# Reshaping a minibinder against an Mrr-like domain

Target, an Mrr-like domain-containing protein from Bacteroidota: MTFLDLLRNYRNEAISTRDQGDRFERLMQAYLLTEPIYQREIKTVWLWNEFPGRDSIAGQDTGIDLVAQTKTGDYWAVQCKFYGEKSSISKSEVDTFLSTSGRAFEIDGKQHRFNRRLWISTTNKWTSTAEATLSGQDPAVNRIKSVSKIMKI

Starting binder, 77 residues: RLEELRAALEELRARVTDPRAAAAIDRAFSERPIEEYFFEEDGDLFLNLLAFLDNLTLEEYRAIFALIRRLRERFNQ

The site combined a largely hydrophobic helical surface, including target Phe3, Tyr10, Phe24, Leu27 and Ala30, with the end of the target chain, Met151 to Ile153. The binder's second strand paired with that end, while its third and fourth helices covered the helical surface.

Every structure here was computed, and every verdict on binding came from a predicted interface rather than a measurement. Each candidate was made from the template, the best design up to that point. Replacements were always in the binder, and the contacts named are target residues.

## E41D/L47Q/R69I

Binder Glu41 formed a salt bridge with target Lys149, Leu47 packed on Met151 and hydrogen-bonded to its backbone, and Arg69 grazed Thr34 and Pro36. The candidate was predicted to perform like the template, which was kept.

The pose shifted: Asp41 had no stable partner, Gln47 moved to target Leu7, and Ile69 packed on Thr34 and Pro36. New packing may have offset the lost strand pairing.

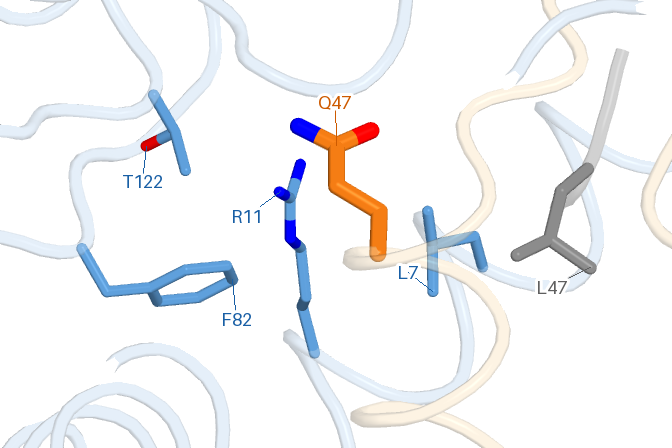
L47Q near target Leu7, Arg11 and Phe82, with the old binder overlaid on the new pose, the old side chain gray, the new one orange and target residues blue. These views use one predicted model apiece and draw its polar contacts as dashes; a bond that most other predictions lack is treated as absent in the text.

## E36Y/F39T/Y61F

Binder Glu36 touched target Met1, Phe39 brushed Phe3, Leu6 and Ser148, and Tyr61 packed on Leu27 and Ala30. These replacements were a predicted setback for binding and were dropped.

No reliable pose emerged, so contacts could not explain the loss.

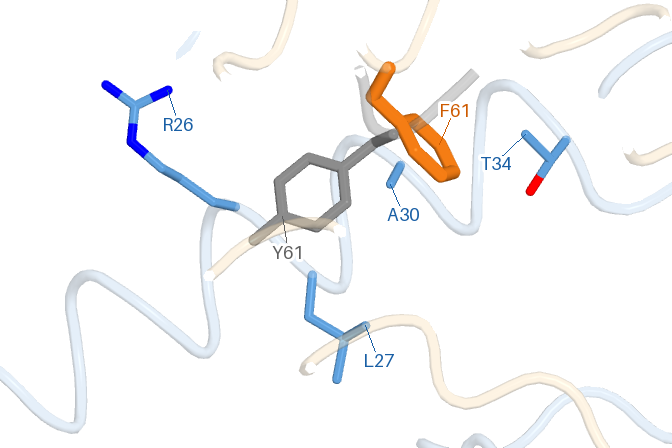
Y61F with target Arg26, Leu27, Ala30 and Thr34.

## A8V/F46Y/L53A/N76G

Binder Phe46 packed on target Lys149 and Lys152, and Leu53 on Arg23, Phe24 and Phe82. Ala8 had no lasting contact, and Asn76 skimmed the chain end. The model estimated that binding changed little, so the template stayed.

Tyr46 retained target Lys152, while Val8, Ala53 and Gly76 held nothing steadily. A new salt bridge from binder Asp54 to target Arg23 perhaps compensated for the missing leucine.

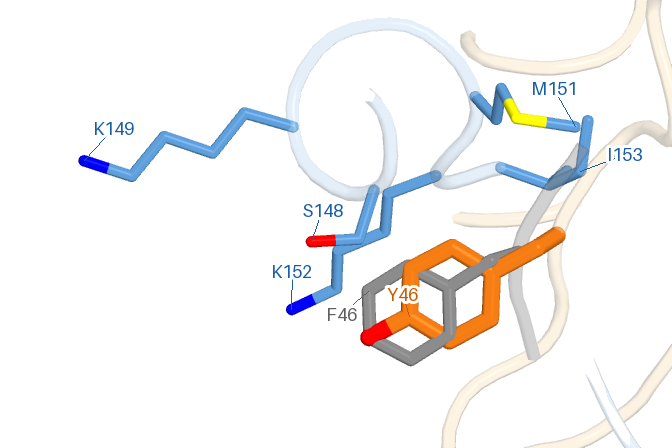
F46Y with target Ser148, Lys149 and Met151 to Ile153.

## F39Y/F46Y/L50F/R62I

Binder Phe39 lay at the fringe of target Phe3 and Leu6, and Phe46 on Lys149 and Lys152. Leu50 sat among Phe3, Leu7, Tyr10 and Phe82, and Arg62 touched Thr34. For predicted binding, the set was beneficial, and it became the template.

In a shifted pose, Tyr39 packed on target Phe3 and Leu6, Tyr46 on Ser148, Met151 and Lys152, and Ile62 on Ala30 and Thr34. Phe50 kept the leucine's neighbors, whose rings plausibly suited an aromatic partner. No single replacement could be credited.

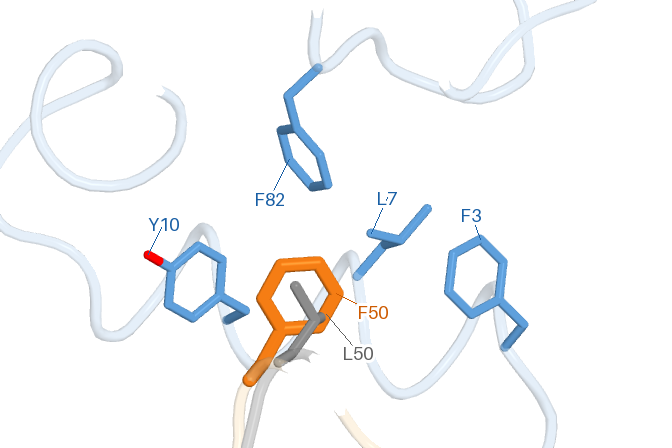
L50F among target Phe3, Leu7, Tyr10 and Phe82, with the old binder overlaid on the new pose.

## L56A/F65M/R69V

Binder Phe65 covered target Leu27, Ala30, Tyr31 and Thr34. Leu56 only grazed Arg26, and Arg69 grazed Thr34 and Gln39. This candidate outperformed the template in the prediction and replaced it.

Met65 traded target Ala30 for Met151, Val69 packed on Pro36, and Ala56 made no stable contact. Valine against proline was a reasonable nonpolar match, though its share of the gain was unknown.

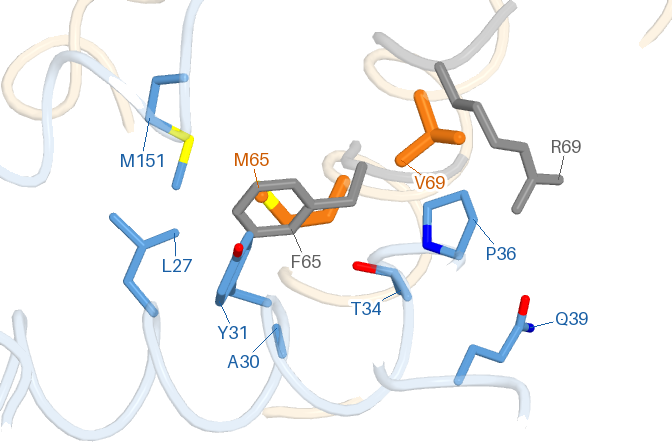
F65M/R69V with target Leu27, Tyr31, Thr34, Pro36 and Met151.

## L49D/L58F

Binder Leu49 packed on target Leu27, Val147 and Met151, and Leu58 on Gln29 and Ala30. The pair was a large predicted setback and was discarded.

The model found no dependable pose. Burying a carboxylate among nonpolar side chains is costly, making Asp49 the likelier cause, although Phe58 may have contributed.

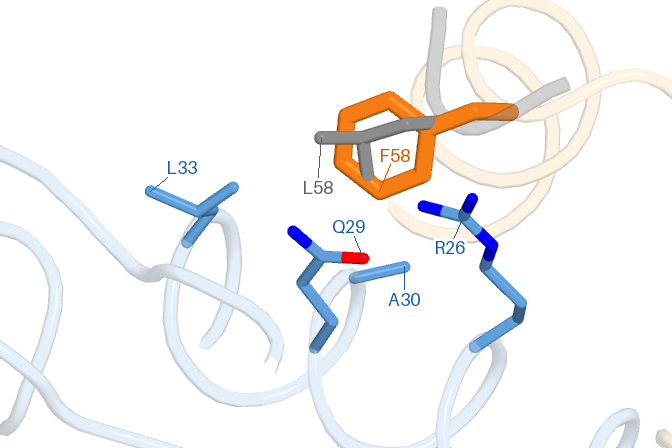
L58F with target Arg26, Gln29, Ala30 and Leu33.

## L49V/E73R

Binder Leu49 again started against target Leu27, Val147 and Met151, while Glu73 scarcely reached Pro36. The model estimated essentially unchanged binding, and the template was retained.

Val49 lost target Val147 but kept the other two, and Arg73 remained peripheral. A smaller nonpolar side chain apparently served about as well as leucine.

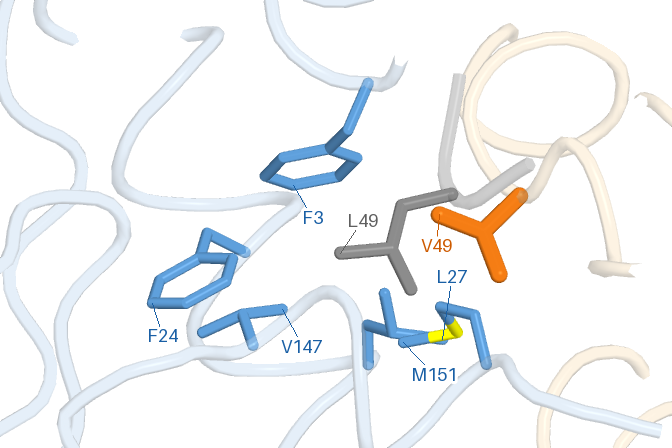
L49V with target Phe3, Phe24, Leu27, Val147 and Met151.

## R32K/L49F

Binder Arg32 formed a salt bridge with target Glu13, and Leu49 occupied the same hydrophobic pocket. For computed binding, these replacements were beneficial and were carried forward.

Lys32 lost the bridge, but Phe49 spanned target Arg23, Phe24, Leu27, Phe82 and Met151. The ring probably filled space that leucine had left empty, although it was not tested alone.

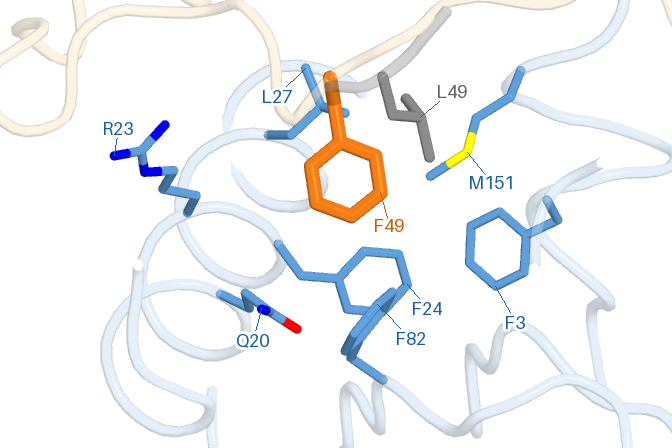
L49F with target Arg23, Phe24, Leu27, Phe82 and Met151.

## F49V/L58K/A66E

Binder Phe49 held that broad patch, Leu58 lay on target Gln29 and Ala30, and Ala66 brushed Thr34. The candidate was predicted to underperform the template and was set aside.

Val49 kept only target Leu27 and Met151, Lys58 lost Ala30, and Glu66 packed on Thr34 as binder Ile62 left it. Valine had seemed adequate in place of leucine, but probably could not match phenylalanine's reach.

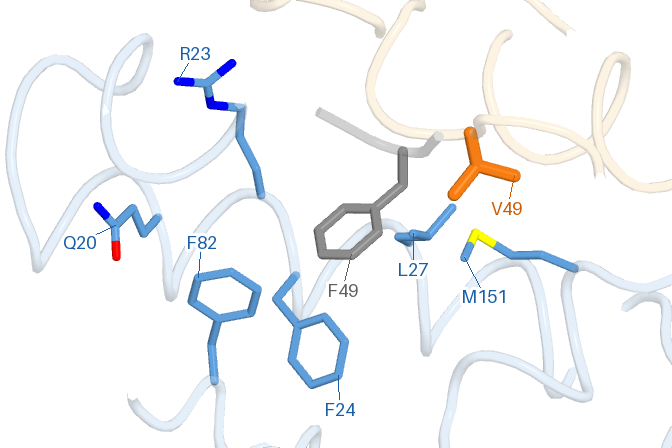
F49V with target Arg23, Phe24, Leu27, Phe82 and Met151.

## F38K/L47F/A51I

Binder Phe38 packed on target Ile153, Leu47 paired with the Met151 backbone and packed on Leu27 and Met151, and Ala51 had no steady partner. Together the replacements were a severe setback for modelled binding, and none was kept.

Lys38 let go of target Ile153, and Phe47 packed there instead, retaining its backbone bond. Ile51 reached target Tyr10, but binder Phe50 lost it and Phe49 lost Arg23 and Phe24. The new bulk may have unsettled the central packing.

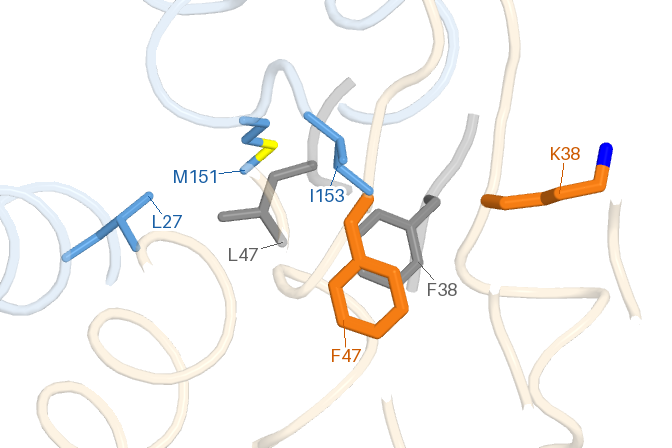
L47F/F38K with target Leu27, Met151 and Ile153.

## F38M/L47I/F52L/R72K

Binder Phe38 and Leu47 gripped the target's chain end, and Phe52 made a backbone hydrogen bond to Arg23. Arg72 bridged to Glu35 and hydrogen-bonded to the backbone of Ile150 and Lys152. The model estimated sharply diminished binding, so the template stood.

These conservative-looking changes left no credible pose. Lysine offers fewer hydrogen-bonding directions than arginine, which was one possible cause among several.

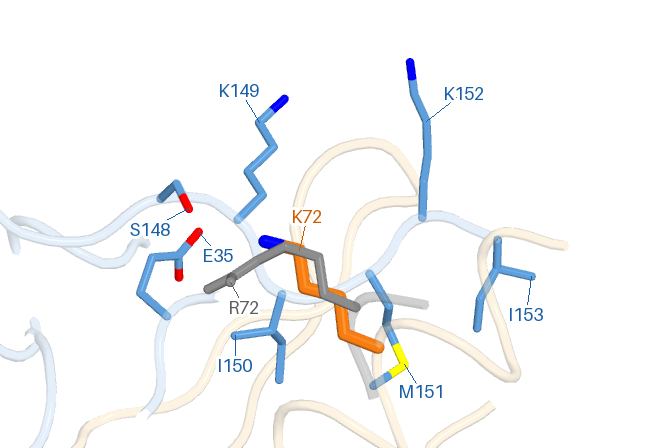
R72K with target Glu35 and Ser148 to Ile153.

## L47A/A66Y

Binder Leu47 rested on target Leu27 and Met151, and Ala66 hardly touched Thr34. For predicted binding, the pair was very harmful and was rejected.

The pose moved, with Ala47 hydrogen-bonded to the backbone of target Ser148 and Tyr66 against Phe3. Binder Arg20 also came near target Arg11, a like charge. Removing the leucine or adding the large ring could have displaced the binder.

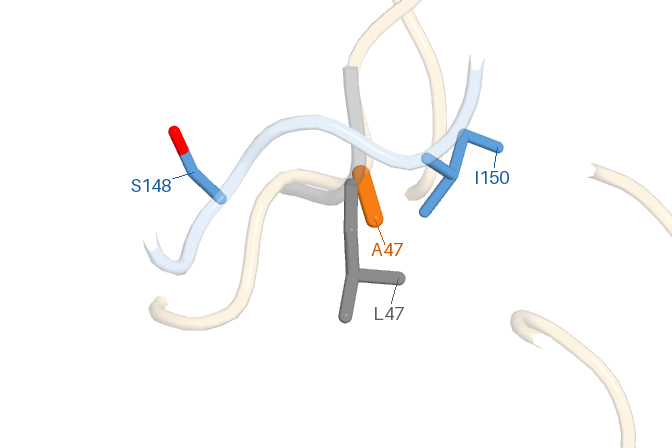
L47A with target Ser148 and Ile150, with the old binder overlaid on the new pose.

## L47H/F49Y

Binder Leu47 and Phe49 shared target Leu27 and Met151, with Phe49 also reaching Arg23, Phe24 and Phe82. The candidate fell short of the template in predicted binding and was not adopted.

His47 kept the backbone bond but packed on target Ile153, and Tyr49 moved from Arg23, Phe24 and Phe82 toward Ile150. Binder Arg72 lost its bonds to the target backbone. The added polar groups probably fitted this nonpolar region poorly.

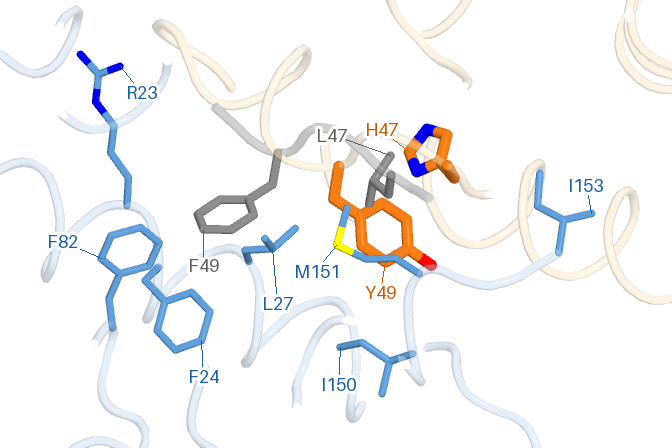
F49Y/L47H with target Phe24, Leu27, Phe82, Ile150, Met151 and Ile153.

## I62E/M65F

Binder Ile62 packed on target Ala30, Leu33 and Thr34, and Met65 on Leu27, Ala30, Tyr31 and Thr34. The pair was a predicted improvement and gave the next template.

Glu62 kept target Ala30 and Thr34, while the restored Phe65 held the methionine's partners and added Met151. Binder Phe49 gained target Phe3 and Val147 but lost Arg23. Since F65M had also been part of a gain, the preference at 65 may have depended on its neighbors, or the accompanying replacements mattered more.

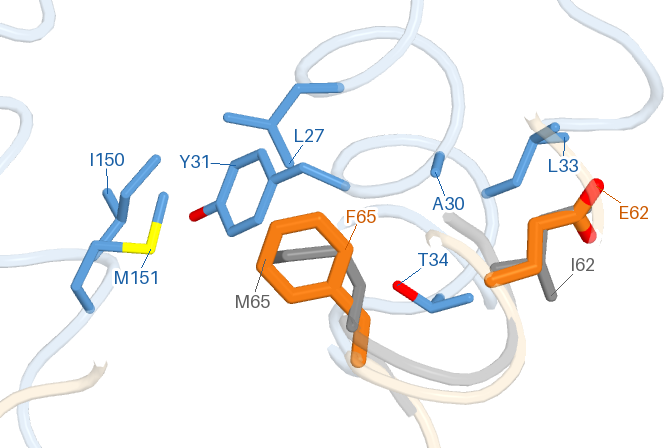
M65F/I62E with target Leu27, Ala30, Tyr31, Leu33, Thr34 and Met151.

## E41K/F49Q/L58M/F75L

Binder Glu41 touched target Thr2 and hydrogen-bonded to the Phe3 backbone, and Phe49 filled the central pocket. Leu58 lay on Gln29 and Ala30, and Phe75 on Ile153. The model estimated greatly diminished binding, and the template remained.

No trustworthy pose was obtained. A polar amide in the hydrophobic pocket was a plausible cause, as was reversing the charge at 41.

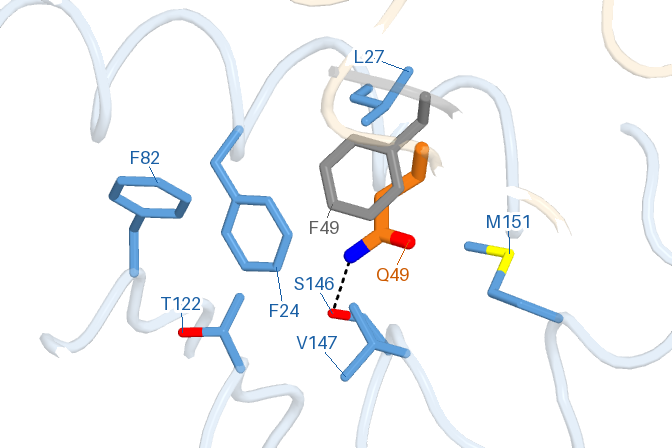
F49Q with target Phe24, Leu27, Phe82, Val147 and Met151.

## L58K/Y61W

Binder Leu58 packed on target Gln29 and Ala30, and Tyr61 on Arg26 and Leu27. For modelled binding, the pair was strongly harmful and was abandoned.

Lys58 again lost target Ala30, which Trp61 took up while leaving Arg26. Binder Leu53 lost target Leu27 and Phe82, and Asp54 lost its packing on Tyr10. The larger ring may have wedged these neighbors away, though lysine could have shared the blame.

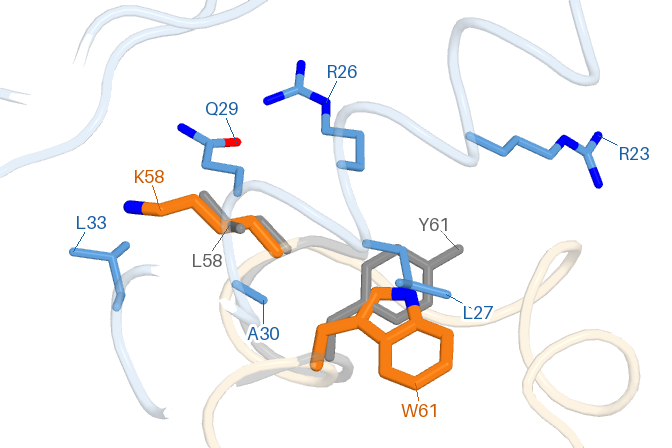
Y61W/L58K with target Arg26, Leu27, Gln29 and Ala30.

## N48G/F49Y/D54N/F65Y

Binder Asn48 skimmed target Leu6, and Asp54 hydrogen-bonded to Tyr10 and Ser16. Phe49 and Phe65 both packed around Leu27 and Met151. The candidate was predicted to underperform the template by a wide margin and was dropped.

It had no convincing pose. Two hydroxyls entering nonpolar packing could account for that, but so might a more flexible loop or the lost charge at 54.

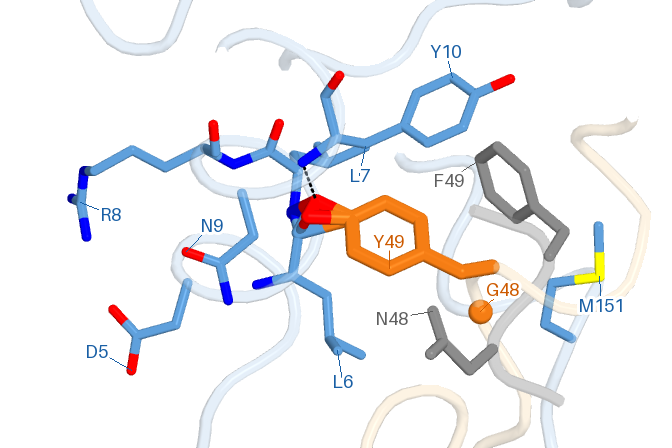
F49Y/N48G with target Leu6, Leu7, Tyr10 and Met151.

## What the predictions favored

The best design overall was the I62E/M65F candidate: RLEELRAALEELRARVTDPRAAAAIDRAFSEKPIEEYFYEEDGDLYLNFFAFLDNATLEEYEAIFALIVRLRERFNQ

It differed from the start by R32K/F39Y/F46Y/L49F/L50F/L56A/R62E/R69V and was predicted to bind far better, with a confidently modelled interface.

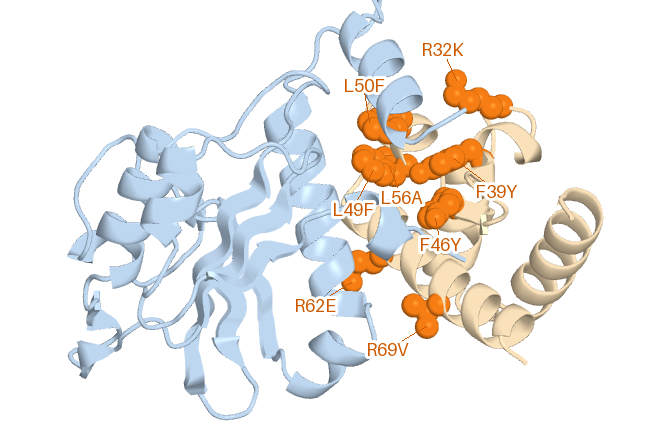
The final complex, with the target pale blue, the binder pale orange and side chains that differ from the start as orange spheres.

The predictions favored a nonpolar, aromatic center: binder Phe49 against target Phe24, Leu27 and Met151, Phe50 against Phe3, Leu7, Tyr10 and Phe82, and phenylalanine or methionine at 65 over Leu27, Tyr31 and Thr34. Binder Leu58, Tyr61 and Val69 extended that packing along the fourth helix, while 62 accepted either a nonpolar or a charged side chain.

They also favored a grip on the target's chain end. Binder Leu45 and Leu47 supplied backbone pairing, with Tyr46 alongside, Phe38 and Phe75 packed on target Ile153, and Asp44 and Arg72 bridged to target Lys152 and Glu35, respectively.

Replacements were always tested in groups, so the cautions remained inferences. The predictions argued against polar or charged groups at binder position 49, even a tyrosine hydroxyl, and against changing Leu58 or Tyr61. They also favored keeping Leu47, whose replacement was tolerated only once, in a shifted pose.